A protein surface that mixes exposed aromatic rings with positive charges poses an awkward problem. A binder has to cover the oily groups while leaving the charged ones either a partner or access to water. The target here, a DUF4166 domain-containing protein from an unclassified Candidatus Rokubacteria bacterium, presented such a surface to an 85-residue helical minibinder. Nothing was measured in a laboratory; all structures and outcomes were computed.

Target sequence: MLSVIGGWHALARRFRSDDDIDGERFRFRSAGIGWGPFPVNYGNVIFATVGRRGLALSVFLPFRFMHPPLVIPWPAVERCEAVRVFWRRQVAVYVTGFRPRRLLFGGALGRAILATWTEARGRA

Starting binder sequence: MSEEEVIEMIDDLEEGYDEAINKPDEDVTMENFENPLEFVANFLAGEGPISEKARAKLKELVEKYEKSPDPNKKLIKEVKEKFGL

A model of the two together, with the target as the first chain:
Amino acid sequence: MLSVIGGWHALARRFRSDDDIDGERFRFRSAGIGWGPFPVNYGNVIFATVGRRGLALSVFLPFRFMHPPLVIPWPAVERCEAVRVFWRRQVAVYVTGFRPRRLLFGGALGRAILATWTEARGRA
Amino acid sequence: MSEEEVIEMIDDLEEGYDEAINKPDEDVTMENFENPLEFVANFLAGEGPISEKARAKLKELVEKYEKSPDPNKKLIKEVKEKFGL
């Protein structure tokens, strides 16, 4: 059974948090959350903060009550890598226990996630 | 919807605009900014009157967008008409 909606809710069971984290903020970004090779099932509605502690994700305010905010700590990210999906460069984020699903982020958001996760691993 | 939530939504739009202009990137373009601007305008119009503070902030944002390269004039006109800007 495939569920695009189930990906966010599965993450929320573990990572739901209203905490603000310090970091670089990104607004109105796109994300692919769940299964398959297609890069986007959240188009221009994602807000993210990329910081030393992890990745905070939320959705645009009118949809917020249906998507609780998330803070995914870097230790919960087992792998983060640059990938190509069609003609787009993406960063794939693999959360422990979320397989086979993954998170896909493009652009500056994707690059910030990869860089910051890599730095966090270097300190550990 | 509270005045604080409306202000937050407009502030989010303004920061999204600033990102699209100042840090262009394949995931966020001026064309991509137009979609959330249109959505918020339609959403707020359905909510009824907005406060004078919120209206002023929206006016400022629309004026910034109007001065950007190749703005969507139809969208600008619709937003101005919806809110008396």
């Amino acid at each position: 059974m495939l569920s695009v909606i189930g990906g966010w809710h599965a993450l929320a069971r573990r990572f739901r948090s209203d905490d603000d984290i310090d970091g670089e903020r990104f607004r109105f970004r796109s994300a692919g959350i769940g299964w398959g090779p297609f890069p986007v099932n959240y188009g221009n509605v994602i807000f993210a903060t990329v910081g030393r502690r992890g990745l905070a994700l939320s959705v645009f305010l009118p949809f917020r009550f249906m998507h609780p905010p998330l803070v995914i700590p870097w230790p919960a990210v087992e792998r983060c890598e640059a990938v190509r999906v069609f003609w787009r460069r993406q960063v794939a984020v693999y959360v422990t226990g979320f397989r086979p699903r993954r998170l896909l982020f493009g652009g500056a958001l994707g690059r910030a996630i990869l860089a910051t996760w890599t730095e966090a691993r270097g300190r550990a | 919807m509270s005045e604080e939530e409306v202000i937050e939504m407009i502030d989010d739009l303004e920061e999204g605009y600033d990102e699209a202009i100042n840090k262009p990137d394949e995931d966020v373009t001026m064309e991509n900014f137009e979609n959330p601007l249109e959505f918020v305008a339609n959403f707020l119009a359905g909510e009824g009157p907005i406060s004078e503070k919120a209206r002023a902030k929206l006016k400022e944002l629309v004026e910034k967008y109007e001065k950007s390269p190749d703005p969507n004039k139809k969208l600008i006109k619709e937003v101005k008409e919806k809110f008396g800007l």

On the target, Phe28 lay between Arg27 and Arg29 on a strand, near Phe47 and a hydrophobic loop running from Phe60 to Phe63. The binder faced this site with its first two helices and the loop joining them. Each variant was built on the best design so far, called the working design, and compared with it.

The first variant combined Glu19→Val and Phe39→Asp. In the binder's first helix, Glu19 had hydrogen-bonded to the target's Arg27 backbone and formed a salt bridge with its Arg29. In the second helix, Phe39 had rested against the target's Phe60, Pro62 and Phe63. This variant was predicted to bind far more weakly than the working design, and no reliable bound arrangement emerged. Removing a charge partner and putting a carboxylate against an oily patch could each have been costly.

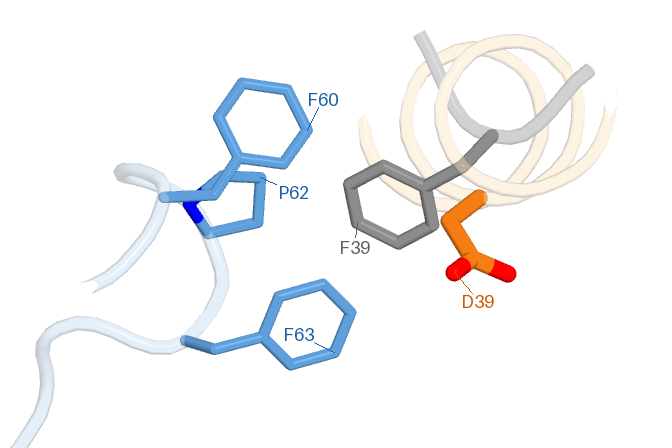
Phe39→Asp beside the target's Phe60, Pro62 and Phe63, with the old side chain gray, the new one orange and target residues blue. These views use one predicted model apiece and draw its polar contacts as dashes; the text counts only contacts that most of the models share.

Next came Glu19→Asn, Asp27→Pro and Val40→Pro. Besides Glu19's polar contacts, these involved binder Asp27, a loop residue engaging the target's Ser30 backbone and Arg88, and Val40, which touched the target's Phe60. The changes were predicted to hurt binding severely, and the binder could not be placed with confidence. Proline lacks the amide hydrogen a helix needs, so Pro40 may have distorted the second helix, although two acids also disappeared.

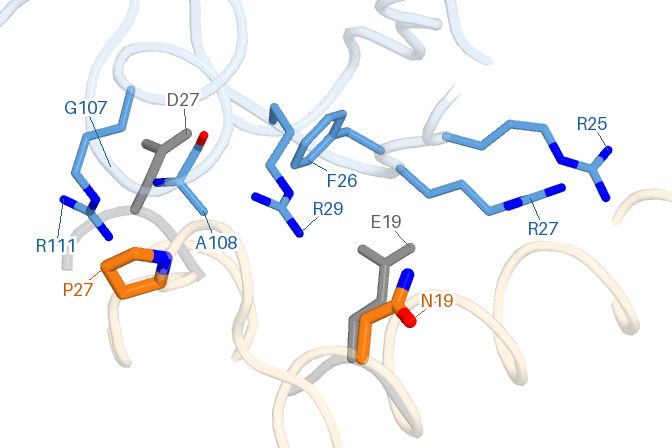
Asp27→Pro and Glu19→Asn, overlaid on the earlier design's pose near the target's Arg27, Arg29 and Arg111.

Asp12→Asn was paired with Glu19→Ser. Binder Asp12, in the first helix, had formed a salt bridge with the target's Arg27 while lying against its Phe28 and Phe47; Glu19 had paired with its Arg29. After these changes, predicted affinity was much lower, with no dependable pose. Both replacements were polar but neutral, suggesting that charge mattered at one or both positions.

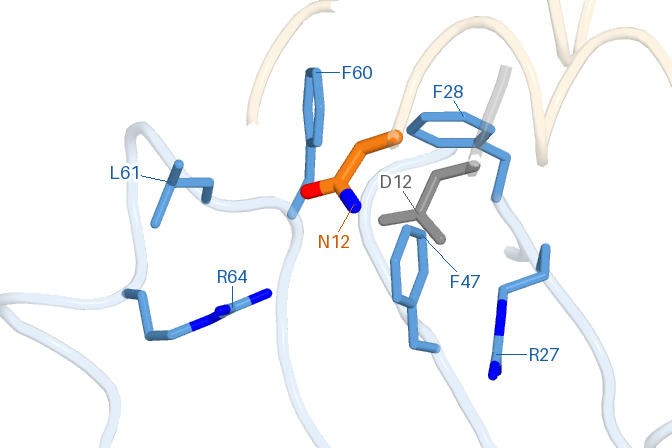
Asp12→Asn among the target's Arg27, Phe28 and Phe47.

Met30→Leu altered a second-helix residue that had no consistent contact with the target. The variant's computed affinity seemed about the same as the working design's. Leucine also stayed out of the interface, as one might expect of a conservative hydrophobic swap. The starting sequence remained the working design.

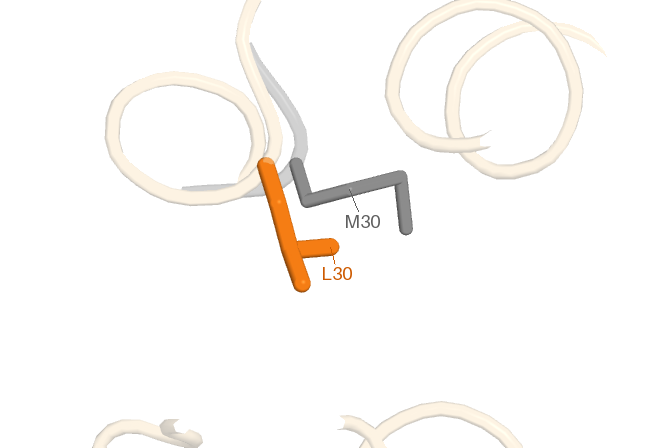
Met30→Leu, with no target residue near enough to be drawn.

Another variant carried Ser2→Thr, Glu26→Asp and Pro36→Ile. Binder Ser2 had made no lasting contact, loop residue Glu26 had met the target's Gly107 and Arg111, and Pro36, in the second helix, had touched its Phe28. Relative to the working design, predicted affinity was raised. Ile36 reached the target's Phe60 as well as Phe28, while Thr2 and Asp26 made no persistent contacts. A larger hydrophobic side chain in place of a helical proline was a plausible explanation, though it was not tested alone. All three changes were carried forward.

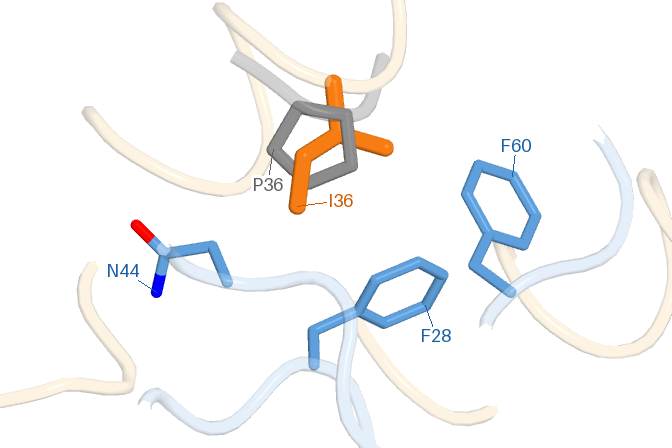
Pro36→Ile beside the target's Phe28, Asn44 and Phe60.

Gly16→Phe changed a first-helix position that had only grazed the target's Arg27 and Phe28. Modelled affinity improved. The new ring lay against the target's Phe28, and binder Asp12 settled against its Arg27, although several polar contacts elsewhere were lost. Phenylalanine probably covered hydrophobic surface that glycine had left open, and it also favors a helix more than glycine does. Phe16 joined the working design.

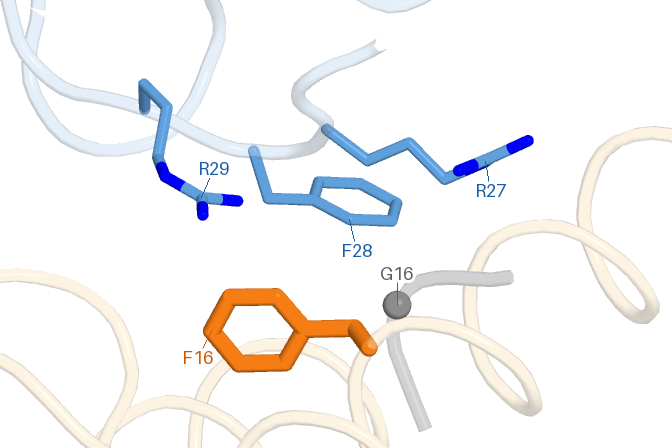
Gly16→Phe facing the target's Arg27, Phe28 and Arg29.

Asp12→Glu, Phe16→Gly and Phe39→Tyr were then made together. Binder Asp12 had engaged the target's Arg27, Phe28 and Phe47, Phe16 its Phe28, and Phe39 its hydrophobic loop. Against the working design, this variant was expected to bind far more weakly. Glu12 abandoned the target's Arg27 for its Arg64 and Leu61 backbone, Gly16 hardly reached Phe28, and Tyr39 missed Phe60. Undoing the phenylalanine at binder position 16 likely explained part of the loss.

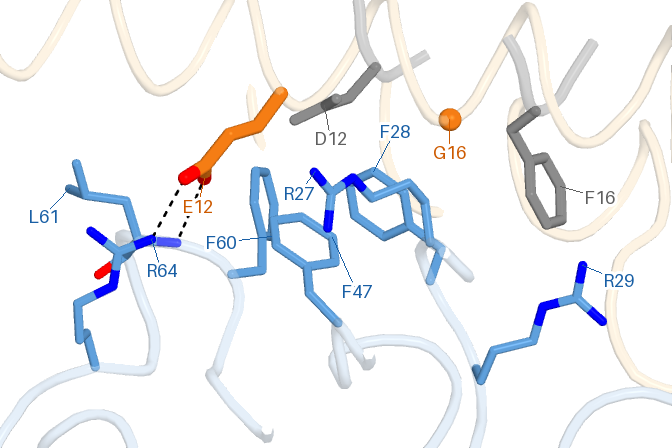
Asp12→Glu and Phe16→Gly near the target's Arg27, Phe28, Phe47 and Arg64.

The following variant contained Leu13→Asp, Asp25→Ile and Phe39→Leu. Binder Leu13 had brushed the target's Phe28, loop residue Asp25 had hydrogen-bonded to its Ala108 backbone, and Phe39 had covered its hydrophobic loop. In the predictions, these changes hurt binding badly and left the pose uncertain. A charge beside an aromatic ring, a lost hydrogen-bond acceptor and a smaller hydrophobic side chain were all possible causes.

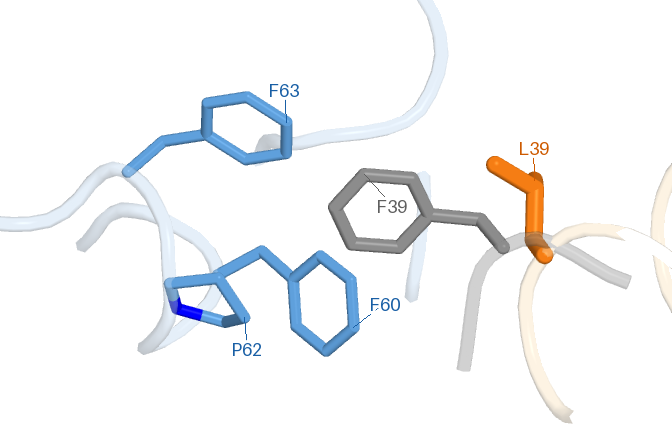
Phe39→Leu, overlaid on the earlier design's pose beside the target's Phe60, Pro62 and Phe63.

Asp12→Glu was also tried alone, lengthening the binder acid that had paired with the target's Arg27 and touched its Phe28 and Phe47. After this change, predicted affinity was lower. Glu12 still touched both rings but lost the arginine, salt bridge included. Since the charge was unchanged, geometry seemed responsible: one extra methylene apparently put the carboxylate in the wrong place. The working design kept Asp12.

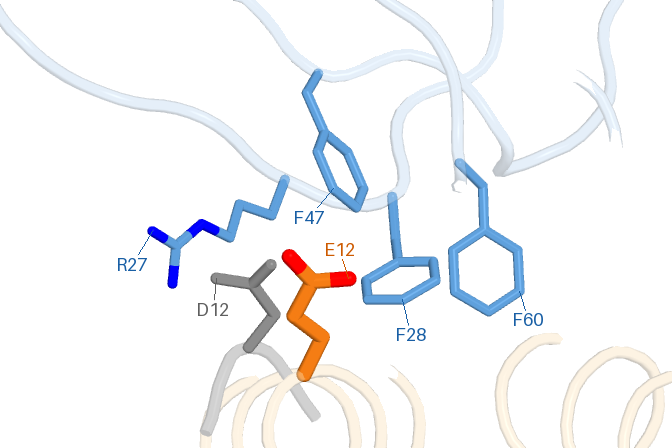
Asp12→Glu with the target's Arg27, Phe28, Phe47 and Phe60.

Phe43→Met replaced a second-helix ring that had leaned on the target's Pro62. Computed affinity appeared essentially unchanged. Methionine preserved that contact, although binder Met9 lost touch with the target's Leu61. A flexible nonpolar chain evidently could stand in for the ring here, but the change was not retained.

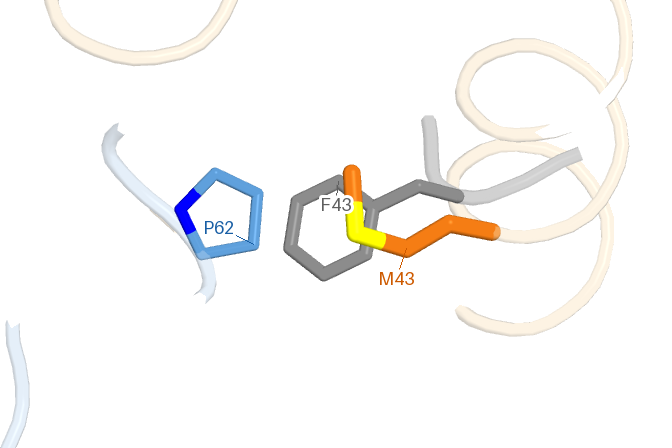
Phe43→Met next to the target's Pro62.

Phe16→Gln, Asp25→Arg and Asn32→Tyr formed the next set. Binder Phe16 had covered the target's Phe28, Asp25 had bonded to its Ala108 backbone, and Asn32, in the second helix, had just reached its Asn44. Predicted affinity was sharply lowered, and no convincing complex formed. Glutamine was probably a poor cover for an aromatic ring, and the new arginine may have been repelled by the target's Arg29 and Arg111.

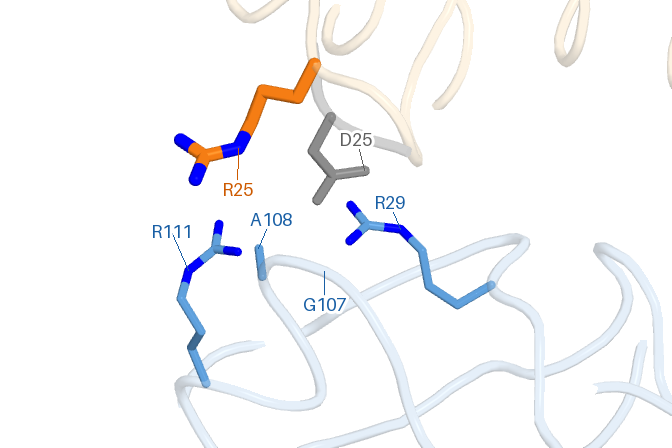
Asp25→Arg near the target's Arg29, Gly107, Ala108 and Arg111.

Phe16→Met and Ile36→Met, both at binder positions touching the target's Phe28, were combined with Val79→Ile, away from the interface in the fourth helix. Modelled affinity was roughly maintained. Both methionines contacted the target's Phe28, and Met36 also reached its Asn44 and Phe60, while Ile79 stayed clear. Nonpolar bulk seemed to matter more than exact shape here. The working design stood.

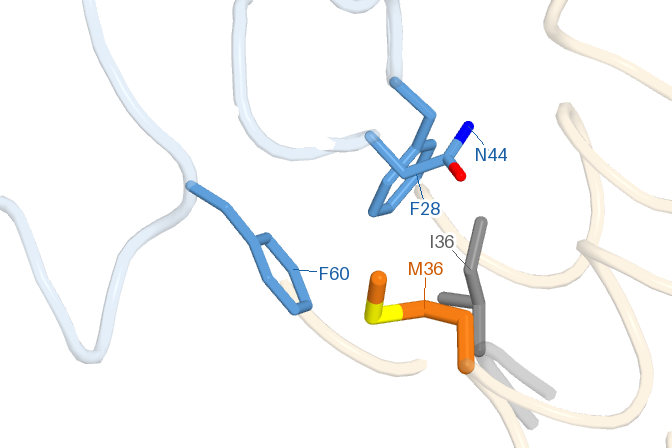
Ile36→Met beside the target's Phe28, Asn44 and Phe60.

Asp12→Ser and Leu13→Phe altered neighbors in the binder's first helix, one paired with the target's Arg27 and the other skimming its Phe28. Compared with the working design, this variant was predicted to bind much more weakly, and its placement was unresolved. Serine could not supply the salt bridge, though crowding by the new ring may also have contributed.

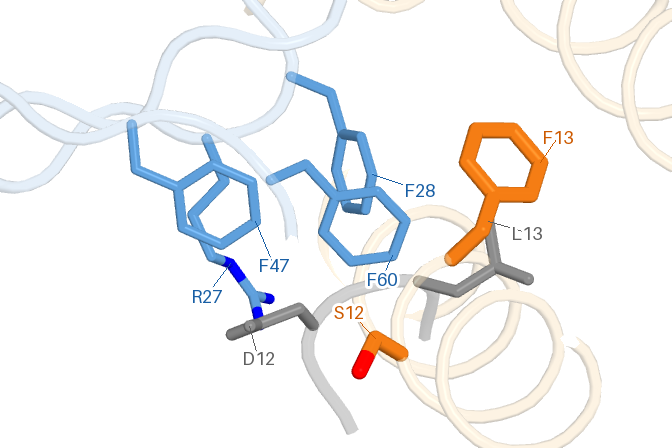
Asp12→Ser and Leu13→Phe near the target's Arg27, Phe28 and Phe47.

Another combination was Leu13→Met, Glu15→Tyr and Asp27→Tyr. Binder Leu13 had lightly touched the target's Phe28, Glu15 had lain along its Arg27, and Asp27 had touched its Arg29 and hydrogen-bonded to its Ser30. The changes were predicted to hurt binding. Yet Met13 sat against the target's Phe28, Tyr15 stayed on Arg27, and Tyr27 hydrogen-bonded to Asn44 and Arg88. These contacts did not explain the decline; losing two negative charges near an arginine-rich surface might have.

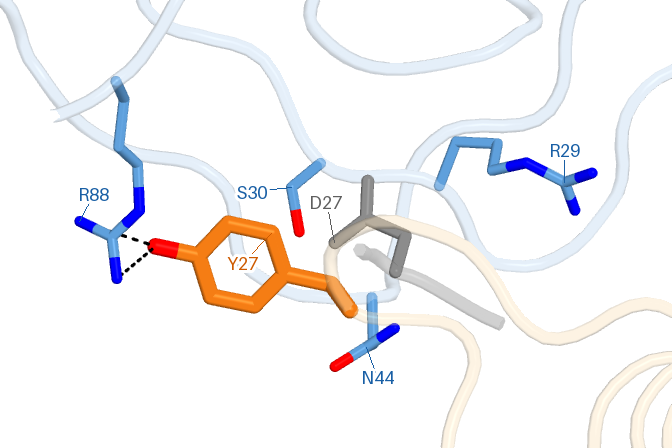
Asp27→Tyr among the target's Arg29, Ser30, Asn44 and Arg88.

Asp12→Ile came with Asp27→Glu, changing the binder acids that had engaged the target's Arg27 and Ser30, respectively. After these changes, computed affinity was far lower, with no trustworthy pose. Isoleucine might have suited the nearby rings but could not pair with arginine. That fitted the other results at binder position 12, although the longer loop acid could have shared the blame.

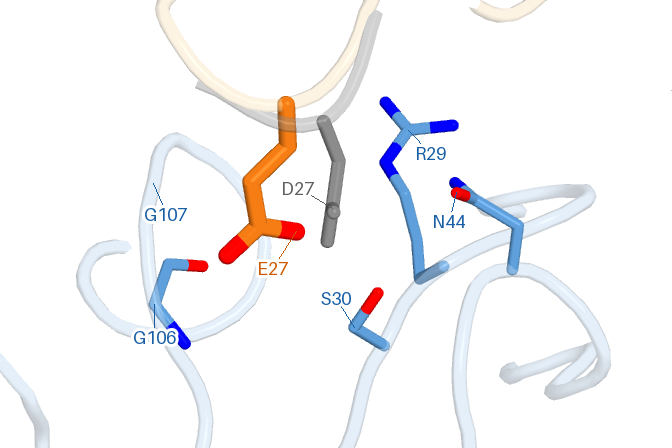
Asp27→Glu, overlaid on the earlier design's pose near the target's Arg29, Ser30 and Asn44.

Asp27→Asn on its own removed the charge from the binder residue lying against the target's Arg29 and Ser30. Predicted affinity seemed about level with the working design's. Asn27 instead made a backbone hydrogen bond to the target's Asn44, and binder Asp25 picked up a salt bridge with its Arg111. The loop apparently could rearrange to compensate, making this charge dispensable. The change was not adopted.

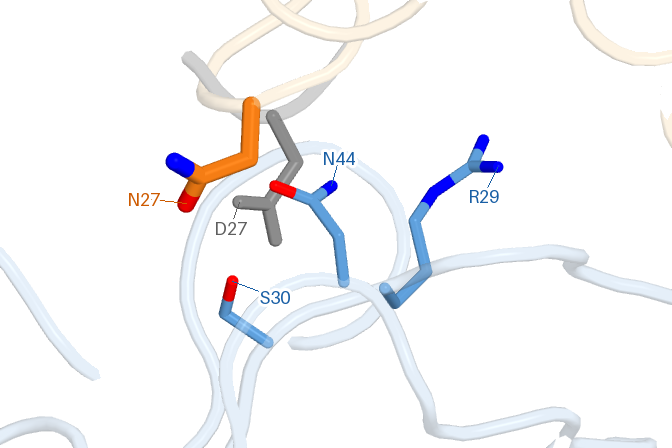
Asp27→Asn with the target's Arg29, Ser30 and Asn44.

Asn32→Asp was joined by Gly46→Ser and Pro49→Ser. Binder Asn32 had made marginal contact with the target's Asn44; the other two, in the second helix and the following loop, had no regular contacts. Relative to the working design, modelled affinity was raised. Asp32 and Ile36 now rested against the target's Asn44, Asp25 paired with its Arg111, and neither serine joined the interface. Extra negative charge may have suited this basic surface, but effects on the binder's fold were also possible. All three changes were kept.

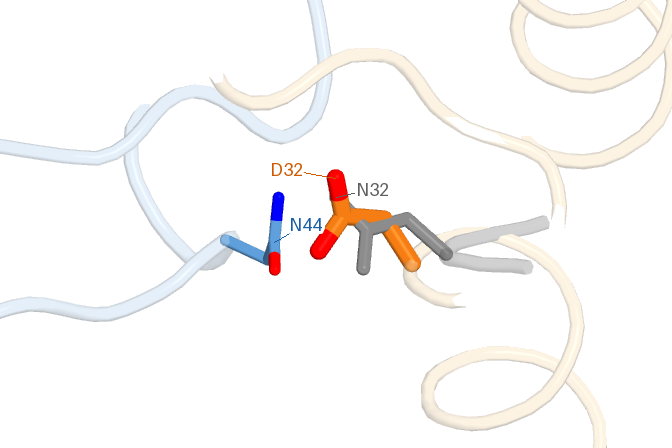
Asn32→Asp beside the target's Asn44.

Ala20→Val and Glu52→Ser, in the binder's first and third helices, changed residues without stable target contacts. Predicted affinity improved. Neither new side chain engaged the target, but binder Phe16 gained contact with its Arg27, and Glu19 formed a salt bridge and a backbone hydrogen bond with that same arginine. Some contacts from the binder's loop were lost. The effect seemed indirect, perhaps a small shift of the first helix. Both changes entered the working design.

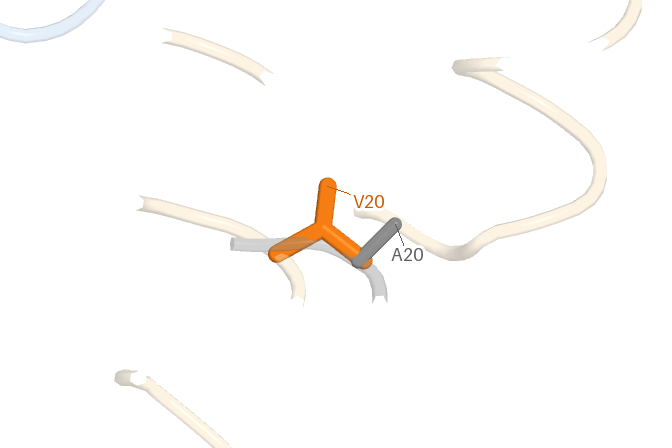
Ala20→Val, with no target residue close enough to be shown.

Val28→Ile, Ile36→Met and Phe43→Tyr changed binder residues that had touched the target's Arg29, Phe28 and Pro62, respectively. Against the working design, this variant was predicted to bind far more weakly. Each replacement kept its partner, and Met36 again reached the target's Asn44 and Phe60, while binder Phe16 lost Arg27. The contacts offered little explanation for so large a drop. Since Met36 had been tolerated in another combination, the bulkier Ile28 or the hydroxyl of Tyr43 was the likelier cause. The variant was discarded.

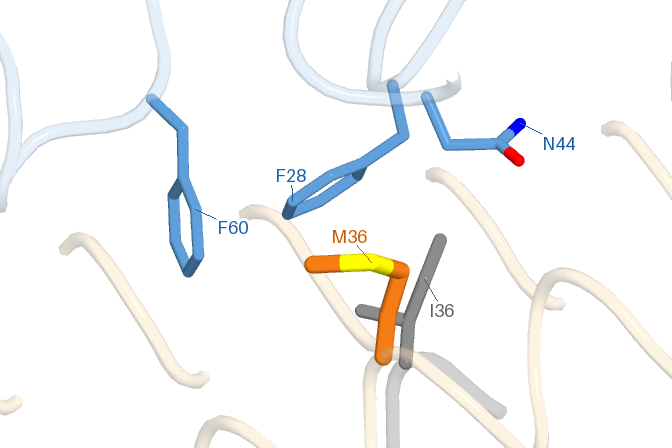
Ile36→Met near the target's Phe28, Asn44 and Phe60.

The best design overall therefore carried Ser2→Thr, Gly16→Phe, Ala20→Val, Glu26→Asp, Asn32→Asp, Pro36→Ile, Gly46→Ser, Pro49→Ser and Glu52→Ser. It was predicted to bind far better than the starting design, with a confidently modelled interface.

Final binder sequence: MTEEEVIEMIDDLEEFYDEVINKPDDDVTMEDFENILEFVANFLASEGSISSKARAKLKELVEKYEKSPDPNKKLIKEVKEKFGL

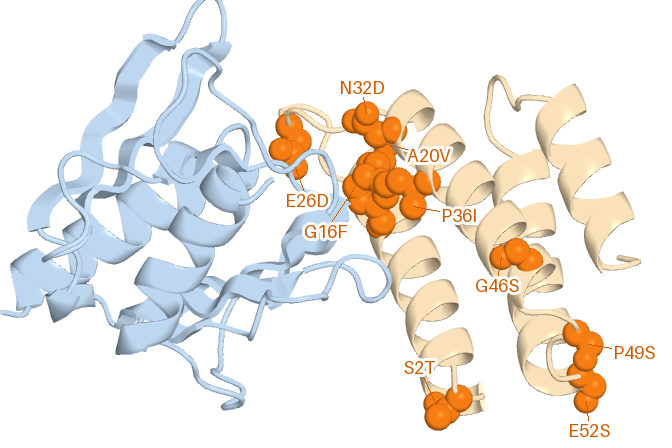
The whole final complex, with the target pale blue, the binder pale orange and side chains that differ from the start as orange spheres.

The predictions favored substantial nonpolar side chains over the target's Phe28, supplied by binder Phe16 and Ile36, with methionines tolerated as a pair. The target's Phe60-to-Phe63 loop was covered mainly by binder Met9, Phe39 and Phe43. Methionine could replace Phe43, whereas every variant that altered Phe39 fared much worse, though always alongside other changes.

Around this hydrophobic center, the predictions favored well-placed acids. The clearest case was binder Asp12 against the target's Arg27, where even glutamate fell short. Binder Glu19 bridged the target's Arg27 and Arg29, and Asp25 and Asp26 met its Arg111 and Arg29, respectively, while the charge on binder Asp27 was optional. Judging mostly from combined changes, the things to avoid were removing the acids at binder positions 12, 19 and 25, adding positive charge near the target's arginines, placing proline within the second helix, and setting polar or charged groups against the target's hydrophobic patches.